The binder covered a largely hydrophobic surface of the UPF0102 protein SAMN02927928_3074: one face of a helix, together with parts of the neighbouring strands and a loop. All structures and outcomes described here were computed, so any statement about binding expresses the quality of a predicted interface, untested by experiment.

Target sequence: MDKALRGAKAHKRGHLAEYVALIHLMLKGYRILGFRLKMPQGEIDILAQKGTRLHLVEVKQRRSHEEAFETVSTIQQERLWQAGLALLEKKPRLRKLDLVIDLYTIAPGQWPRHQINAFEKIERF

Starting minibinder, 66 residues: MTEEEERRYFARLAVALAAGRLRRKRERGESTDAFVERIRSIGEALVEADPKLEPFRDALRAAASQ

The two are predicted to dock like this:
């Protein structure tokens, strides 16, 4: 498979935003566990750990932070949540971590915004 | 925005993030040596993964040198 073709295909122009998010998380001391990680439930943009939390970070680039937040549907939130639960089940070393879904947004002319635990999930067991 | 313009924009943003955190550490009287090395290490890892990310590495190197 051609690397250049993959780049062109992933050339959904906003994907450079994912590198900014990745760099920013590393600068903030997050341990990066995965980048563009493919799961049966969908792709996780960035999987990171800091302290007792396992962060599933969704990266969005839109005209405003508010628009970016609004683009994350409940279906996408649920897919991310299920991917995270599968990781905890699959990897014993992650099982004790608190799973959170973060939103990292970039809007032109504004500082990036990292919203930790942006989509609260209700666990019923 | 062209692909090259987009890369330059995001590289400058990455620099601003690194420089801002470095400045905060200095203002708080914290040692910066480990953080400067982290900035450089991130830049080198990016280029190793994808040579087209050289503008990010170069920008991070510049930020680390301040």
């Amino acid at each position: 498979m051609d690397k250049a073709l993959r780049g062109a295909k992933a050339h959904k122009r906003g994907h450079l935003a994912e590198y900014v998010a990745l760099i920013h998380l590393m600068l903030k001391g997050y341990r990066i566990l995965g980048f563009r990680l493919k799961m049966p439930q969908g792709e996780i943009d960035i999987l990171a750990q800091k302290g007792t939390r396992l962060h599933l970070v969704e990266v969005k680039q839109r005209r405003s932070h508010e628009e970016a937040f609004e683009t994350v549907s409940t279906i996408q939130q649920e897919r991310l949540w299920q991917a995270g639960l599968a990781l905890l089940e699959k990897k014993p070393r992650l099982r004790k971590l608190d799973l959170v879904i973060d939103l990292y947004t970039i809007a032109p002319g504004q500082w990036p915004r990292h919203q930790i635990n942006a989509f609260e999930k209700i666990e019923r067991f | 925005m062209t692909e090259e313009e987009e890369r330059r924009y995001f590289a400058r943003l990455a620099v601003a993030l690194a420089a801002g955190r470095l400045r905060r550490k200095r203002e708080r009287g914290e040692s910066t040596d480990a953080f400067v090395e982290r900035i450089r290490s991130i830049g080198e890892a990016l280029v190793e993964a994808d040579p087209k990310l050289e503008p990010f590495r170069d920008a991070l190197r510049a930020a680390a040198s301040q």

The target helix presented Leu16, Ala17, Tyr19 and Val20 at one end, Ile23 and His24 in the middle, and Met26, Leu27 and Lys28 at the other end. Target Ile106, Trp111 and Pro112 lay alongside. The binder's first helix spanned both patches, while its second and third helices and the loop between them met the target helix. Each variant was made from the running best and compared with it.

## Variant 1: R21A, F35Y

With R21A in the first helix and F35Y in the second, the modelled interface deteriorated sharply. Binder Arg21 had rested against target Leu27 and Lys28, but alanine reached only Leu27. Binder Phe35 had also covered Leu27, which the more polar tyrosine merely grazed. Poorer coverage of this end of the target helix may explain the loss, though neither swap was tested alone.

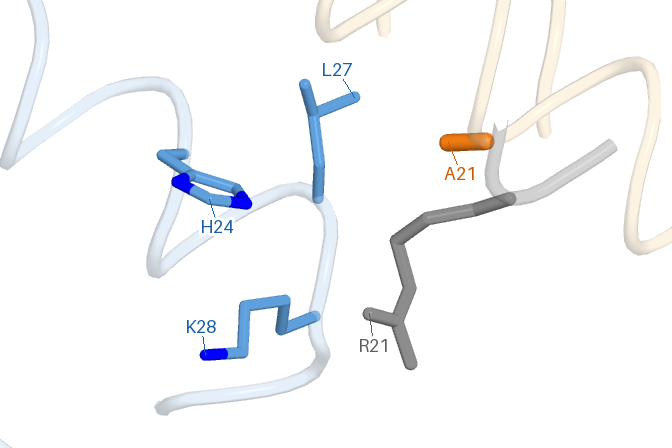
R21A beside target His24, Leu27 and Lys28, with the old side chain in gray, the new one in orange and target residues in blue. Only one of the repeated predictions is pictured each time, with dashes for its possible hydrogen bonds; the description keeps to bonds found in a majority of the models.

## Variant 2: L17I, R21I, S31D

The combination of L17I, R21I and S31D was predicted to bind better, and all three were carried forward. In the binder's first helix, Ile17 kept leucine's contact with target His24 but not, in this model, those with Trp111 and Pro112. Binder Ile21 only brushed target His24, Leu27 and Lys28, and loop position 31 made no lasting contact before or after. These contacts did not explain the gain, although removing a positive charge near target Lys28 may have contributed.

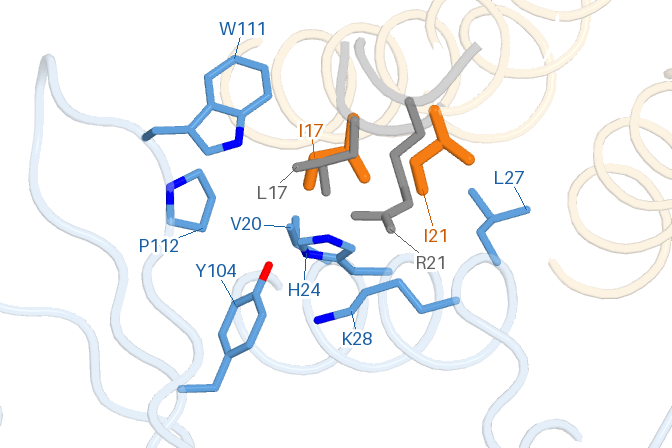
L17I and R21I among target His24, Leu27, Lys28, Trp111 and Pro112.

## Variant 3: R38Y

The single swap R38Y, in the second helix, was favored by the calculation and joined the running best. Binder Arg38 had formed a hydrogen bond to the backbone of target Met26, whereas tyrosine lay against both Met26 and Leu27. A broad ring probably suited these nonpolar side chains better than a charged group did, even at the cost of a hydrogen bond.

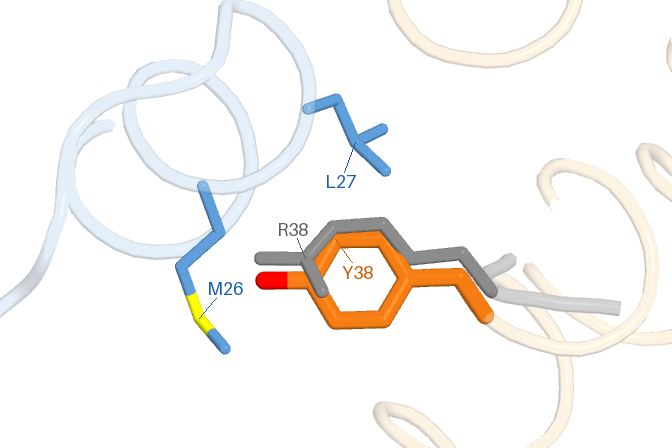
R38Y next to target Met26 and Leu27.

## Variant 4: I17Y

I17Y brought a large predicted loss. In the running best, binder Ile17 touched target His24 and Trp111, and tyrosine kept only His24. Despite some new contacts elsewhere, binder Leu13 lost target Ile106, and binder Tyr38 and Ile42 both lost target Leu27. The ring was probably too bulky for this site and disturbed the packing around it.

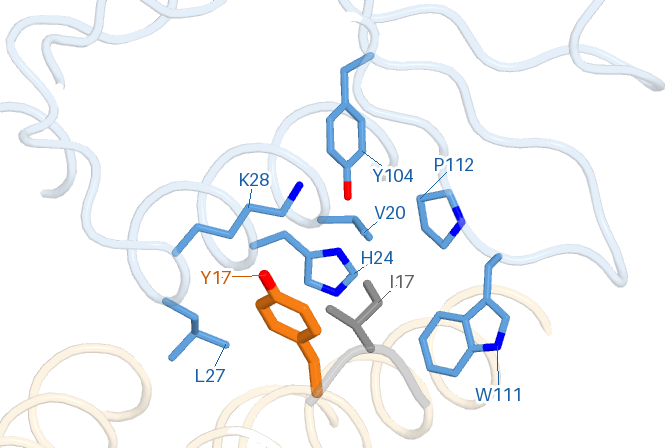
I17Y with target Val20, His24, Tyr104, Trp111 and Pro112.

## Variant 5: F10L, A14T, I17S

Together, the first-helix swaps F10L, A14T and I17S were strongly disfavored by the calculation. The binder could no longer be placed reliably, so its new contacts were unknown. Binder Phe10 had reached target Leu16, Ala17, Val20, Gln61 and Ile106, while binder Ala14 had skimmed target Ile23. Leucine and serine plausibly removed too much hydrophobic surface at positions 10 and 17, but the threonine could also have contributed.

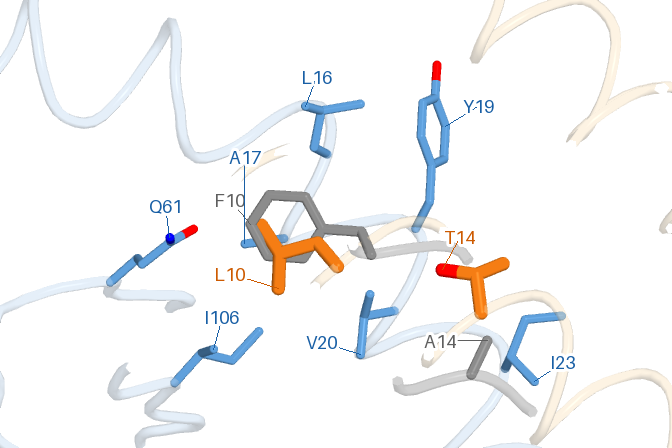
F10L and A14T near target Leu16, Val20, Ile23 and Ile106.

## Variant 6: L60F

L60F, in the third helix, left the modelled interface about as good as before and was not kept. Both side chains touched target Ile23, and binder Phe56 lost its contact with target Tyr19. The larger ring was accommodated but found no additional partner.

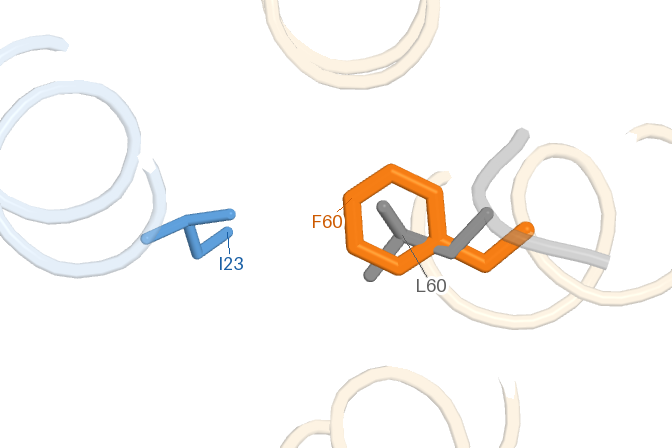
L60F beside target Ile23, with the old binder laid onto the new pose.

## Variant 7: L53I, F56N

The pair L53I and F56N was predicted to bind far worse, and no dependable arrangement of the complex emerged. Binder Leu53, in the loop, had leaned on target Tyr19, and binder Phe56, in the third helix, had covered target Tyr19, Val20 and Ile23. A small polar asparagine would be a poor match for that patch, although its effect could not be separated from the change of shape at position 53.

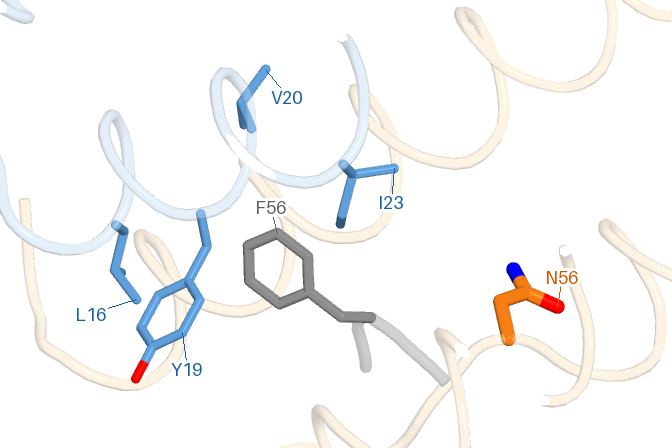
F56N near target Leu16, Tyr19, Val20 and Ile23, with the variant laid onto the earlier design's pose.

## Variant 8: E6W

The calculation was indifferent to E6W, early in the first helix. Binder Glu6 had touched target Leu16, while tryptophan met Gln61 and Pro108 instead. One contact area was apparently traded for another of similar worth, and the glutamate stayed.

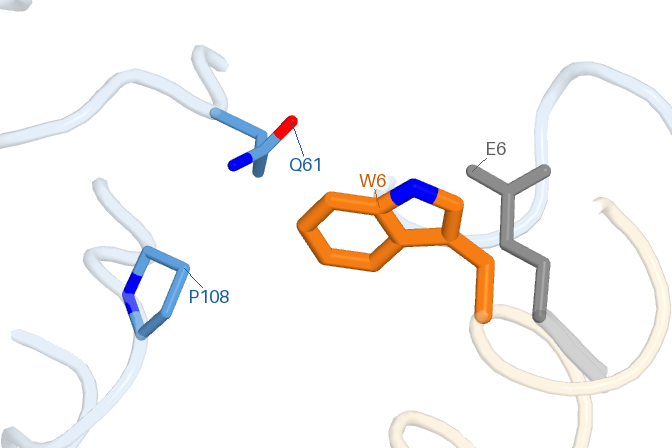
E6W with target Gln61 and Pro108, the old binder laid onto the new pose.

## Variant 9: A16L

A16L produced neither a predicted gain nor a loss and was not kept. Alanine at this first-helix position already touched target Trp111, and leucine did the same. The extra hydrophobic bulk seemed to add little to an existing contact.

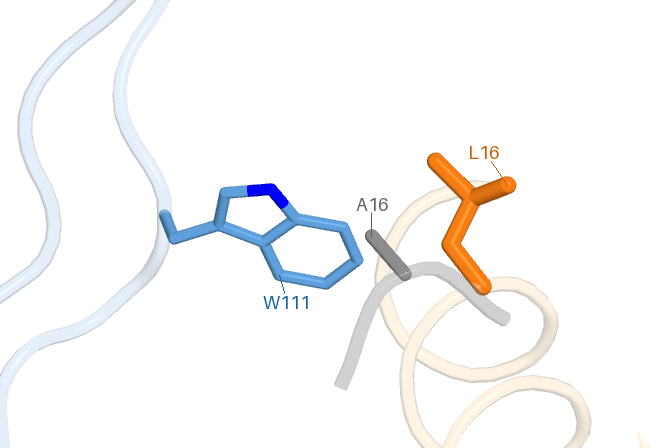
A16L against target Trp111.

## Variant 10: R7Y, V15G

The modelled interface improved with R7Y and V15G, and both first-helix swaps entered the running best. Binder Tyr7 lay against target Leu16, as arginine had, while position 15 had no stable target contact as valine or glycine. An aromatic ring is a reasonable partner for leucine, but the unchanged contacts did not reveal which swap mattered.

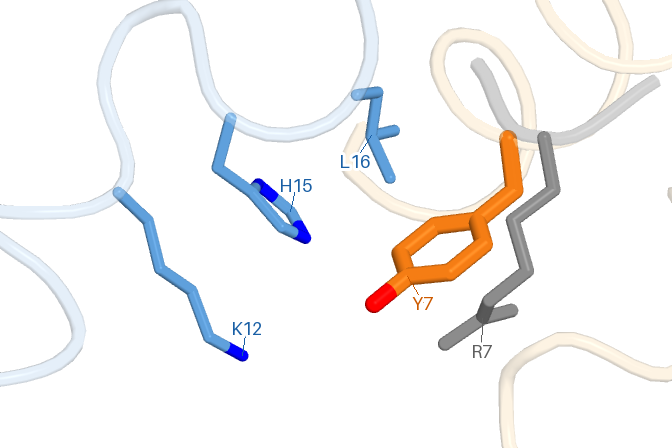
R7Y beside target Lys12, His15 and Leu16.

## Variant 11: Y7R, Y9R, E37A

Predicted binding held steady under Y7R, Y9R and E37A, and none was adopted. The restored binder Arg7 still touched target Leu16. Binder position 9 gave up faint contacts with target Pro108 and Gly109, and position 37, in the second helix, stayed out of the interface. That arginine could return without a net cost cautioned against crediting the previous gain to tyrosine alone.

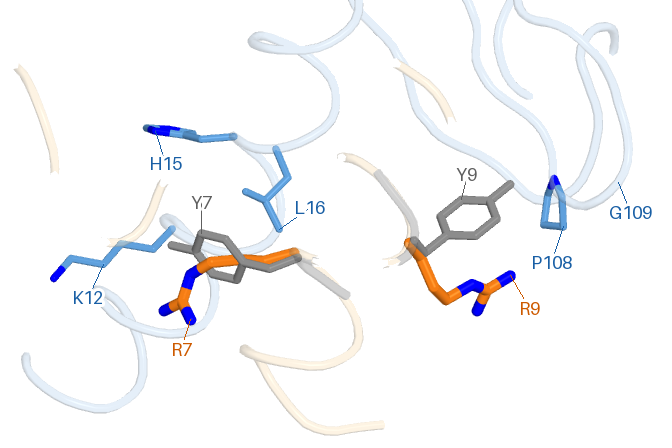
Y7R and Y9R with target Leu16, Pro108 and Gly109.

## Variant 12: A18I, L46K, L53M

A large predicted loss followed A18I, L46K and L53M, leaving the binder's placement uncertain. Binder Leu46, in the second helix, had covered target Tyr19 and Ile23, with binder Leu53 also on Tyr19. Burying a lysine's charge there would probably be costly. However, isoleucine might also have crowded target Leu27, which binder Ala18 had just reached, and the methionine's share was unknown.

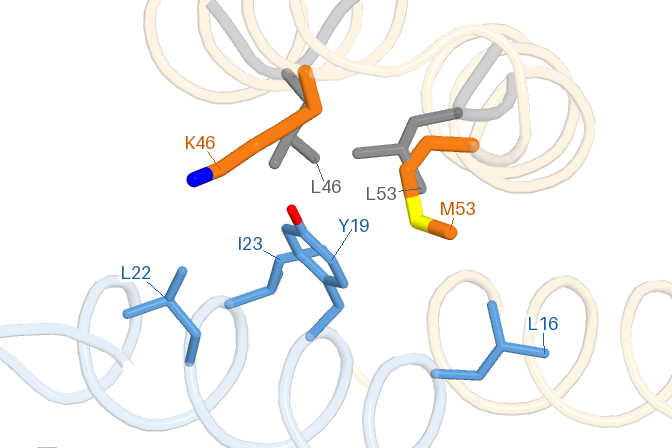
L46K and L53M near target Leu16, Tyr19, Leu22 and Ile23.

## Variant 13: E6M, F10H

The variant with E6M and F10H was predicted to bind about as well as the running best, which stayed in place. Binder position 6 moved from target Leu16 to Lys12 and Arg13. Binder His10 retained phenylalanine's contacts with target Leu16, Ala17, Val20 and Gln61, lost Ile106, and added a hydrogen bond to Gln61. Histidine's flat ring apparently filled much the same role, with a polar partner nearby.

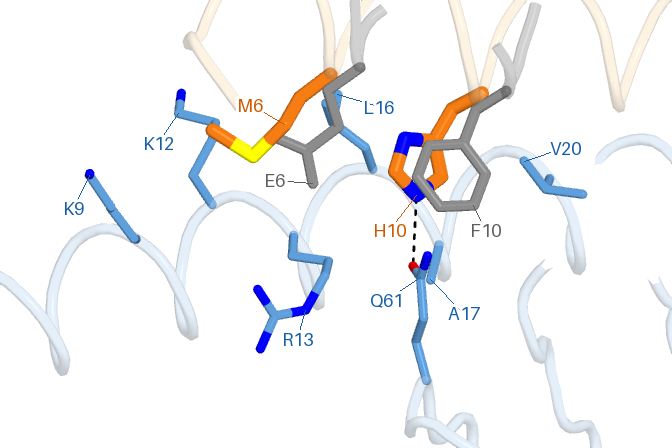
F10H and E6M among target Lys12, Arg13, Leu16, Ala17, Val20 and Gln61.

## Variant 14: Y7I

Y7I made no appreciable difference to the calculation, so the tyrosine remained. Isoleucine contacted target Leu16 just as the ring had, suggesting that this position did not need an aromatic side chain.

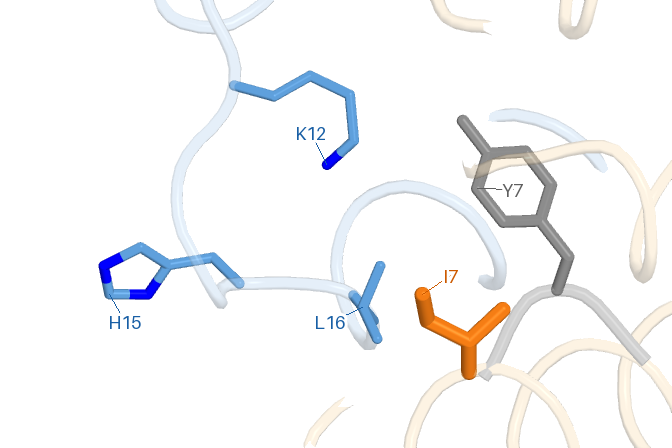
Y7I next to target Lys12, His15 and Leu16.

## Variant 15: F10I, F35W

With F10I and F35W, the modelled interface deteriorated. Binder Ile10 held only target Leu16, giving up Ala17, Val20, Gln61 and Ile106, whereas binder Trp35 preserved the contact with target Leu27. This pointed to position 10, where a shorter, branched side chain seemed unable to match a ring's reach, though the paired swaps left that unproven.

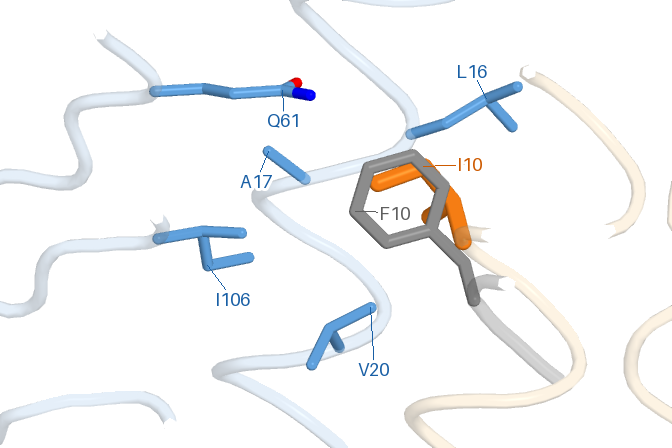
F10I with target Leu16, Ala17, Val20, Gln61 and Ile106.

## Variant 16: E6D

E6D was neutral in the prediction and was not carried forward. The shorter acid left target Leu16 and formed a salt bridge with target Arg13, which binder Phe10 now also touched. Charge pairs at the edge of an interface compete with water, which may be why this one brought no advantage.

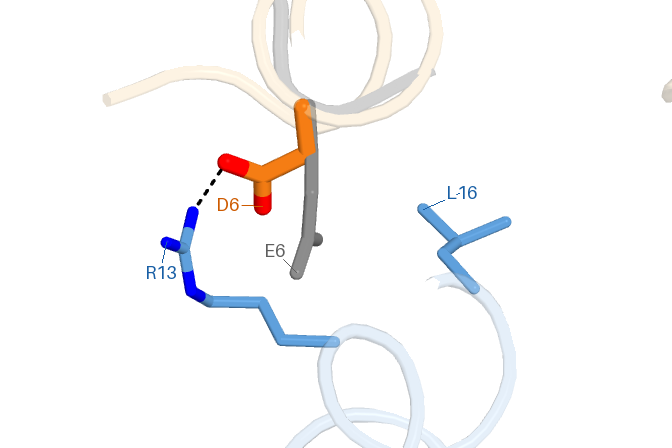
E6D beside target Arg13 and Leu16.

## Variant 17: I17E, L53W

The calculation heavily disfavored I17E with L53W, and the binder shifted on the target. Binder Ile17 had most recently contacted target His24 and Pro112, while glutamate met His24 and Leu27. Binder Trp53 spread beyond target Tyr19 to Leu16 and Ile23. Meanwhile, binder Phe10 lost target Ala17 and Gln61, and binder Leu13 lost target Val20. Either the new charge or the bulky ring could have unseated the first helix.

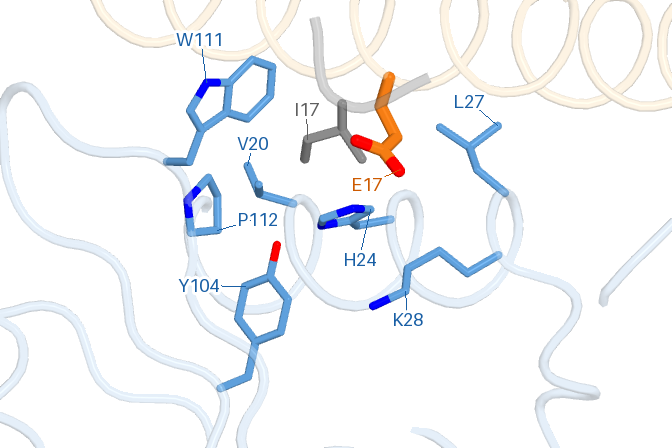
I17E among target His24, Leu27, Trp111 and Pro112.

## Variant 18: I42M

I42M, in the second helix, left predicted binding essentially unchanged and was not kept. Methionine maintained isoleucine's contacts with target Met26 and Leu27 and also reached Ile23. The cost of ordering a more flexible side chain may have offset the added contact.

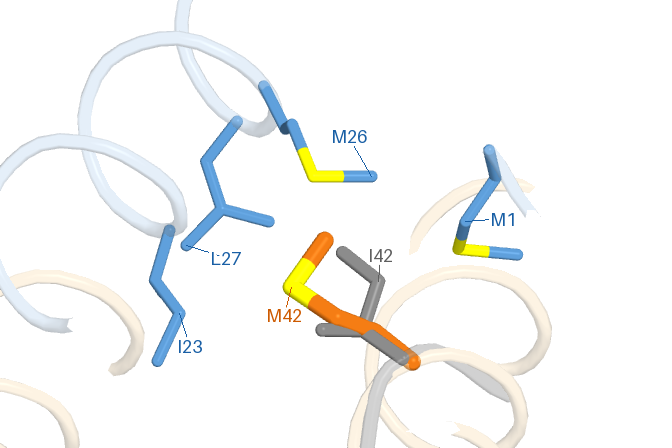
I42M near target Ile23, Met26 and Leu27, with the old binder laid onto the new pose.

## Variant 19: F10V, I17K, I21T

Combining F10V, I17K and I21T caused a large predicted loss, with no trustworthy model of the complex. Valine shrank the side chain that had bridged target Leu16 and Ile106, lysine put a charge where isoleucine had met target His24 and Pro112, and threonine offered target Leu27 and Lys28 less nonpolar surface. Any of these could have undermined the first helix's fit.

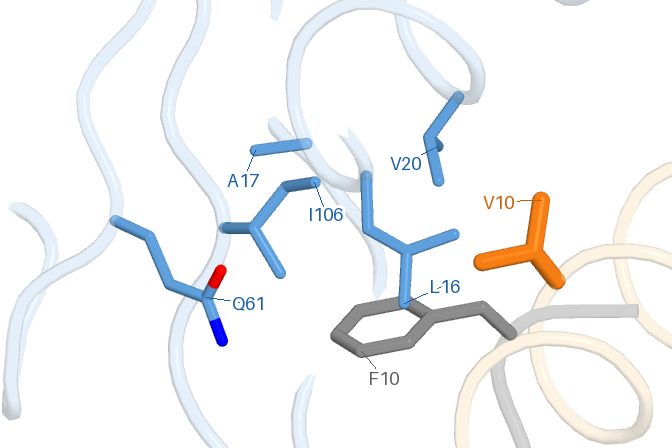
F10V with target Leu16, Ala17, Val20, Gln61 and Ile106.

## The overall best and what the predictions favored

Variant 10 was the overall best. It carried R7Y, V15G, L17I, R21I, S31D and R38Y, had a confidently modelled interface, and was predicted to bind far better than the start.

Final sequence: MTEEEEYRYFARLAGAIAAGILRRKRERGEDTDAFVEYIRSIGEALVEADPKLEPFRDALRAAASQ

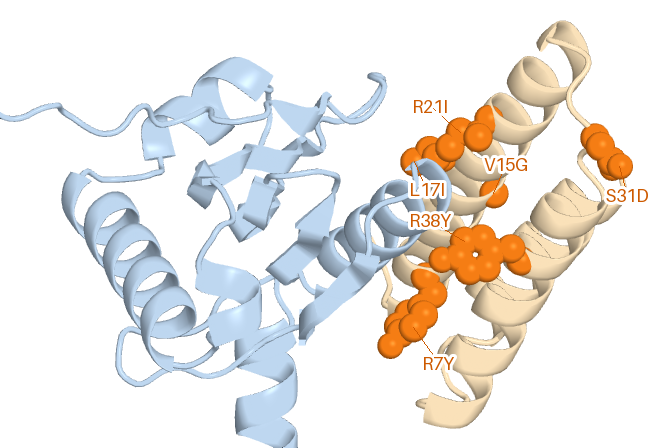
The whole final complex, with the target in pale blue, the binder in pale orange and side chains that differ from the start as orange spheres.

The predictions favored a continuous hydrophobic face with closely fitted side chains. On the binder's first helix, position 10 did best with a flat ring, phenylalanine or histidine, reaching from target Leu16 and Val20 to Gln61. Binder Leu13 and Ala16 covered the patch around target Ile106 and Trp111, and position 17 suited a medium aliphatic residue against target His24.

Around target Met26 and Leu27, the favored arrangement was binder Ile21, Phe35, Tyr38 and either isoleucine or methionine at 42. Tyr38 was the only gain traced to a single swap. Binder Leu46, Leu53, Phe56 and Leu60 supplied nonpolar cover for target Tyr19 and Ile23, while binder positions 6 and 7 accepted varied chemistry.

The clearest thing to avoid was a large ring like tyrosine at binder position 17. On the less direct evidence of combined swaps, the predictions also disfavored aliphatic replacements at 10 and polar or charged residues at 17, 46 and 56. Larger side chains at 6, 16 or 60, or a salt bridge at the edge, were tolerated but brought no predicted gain.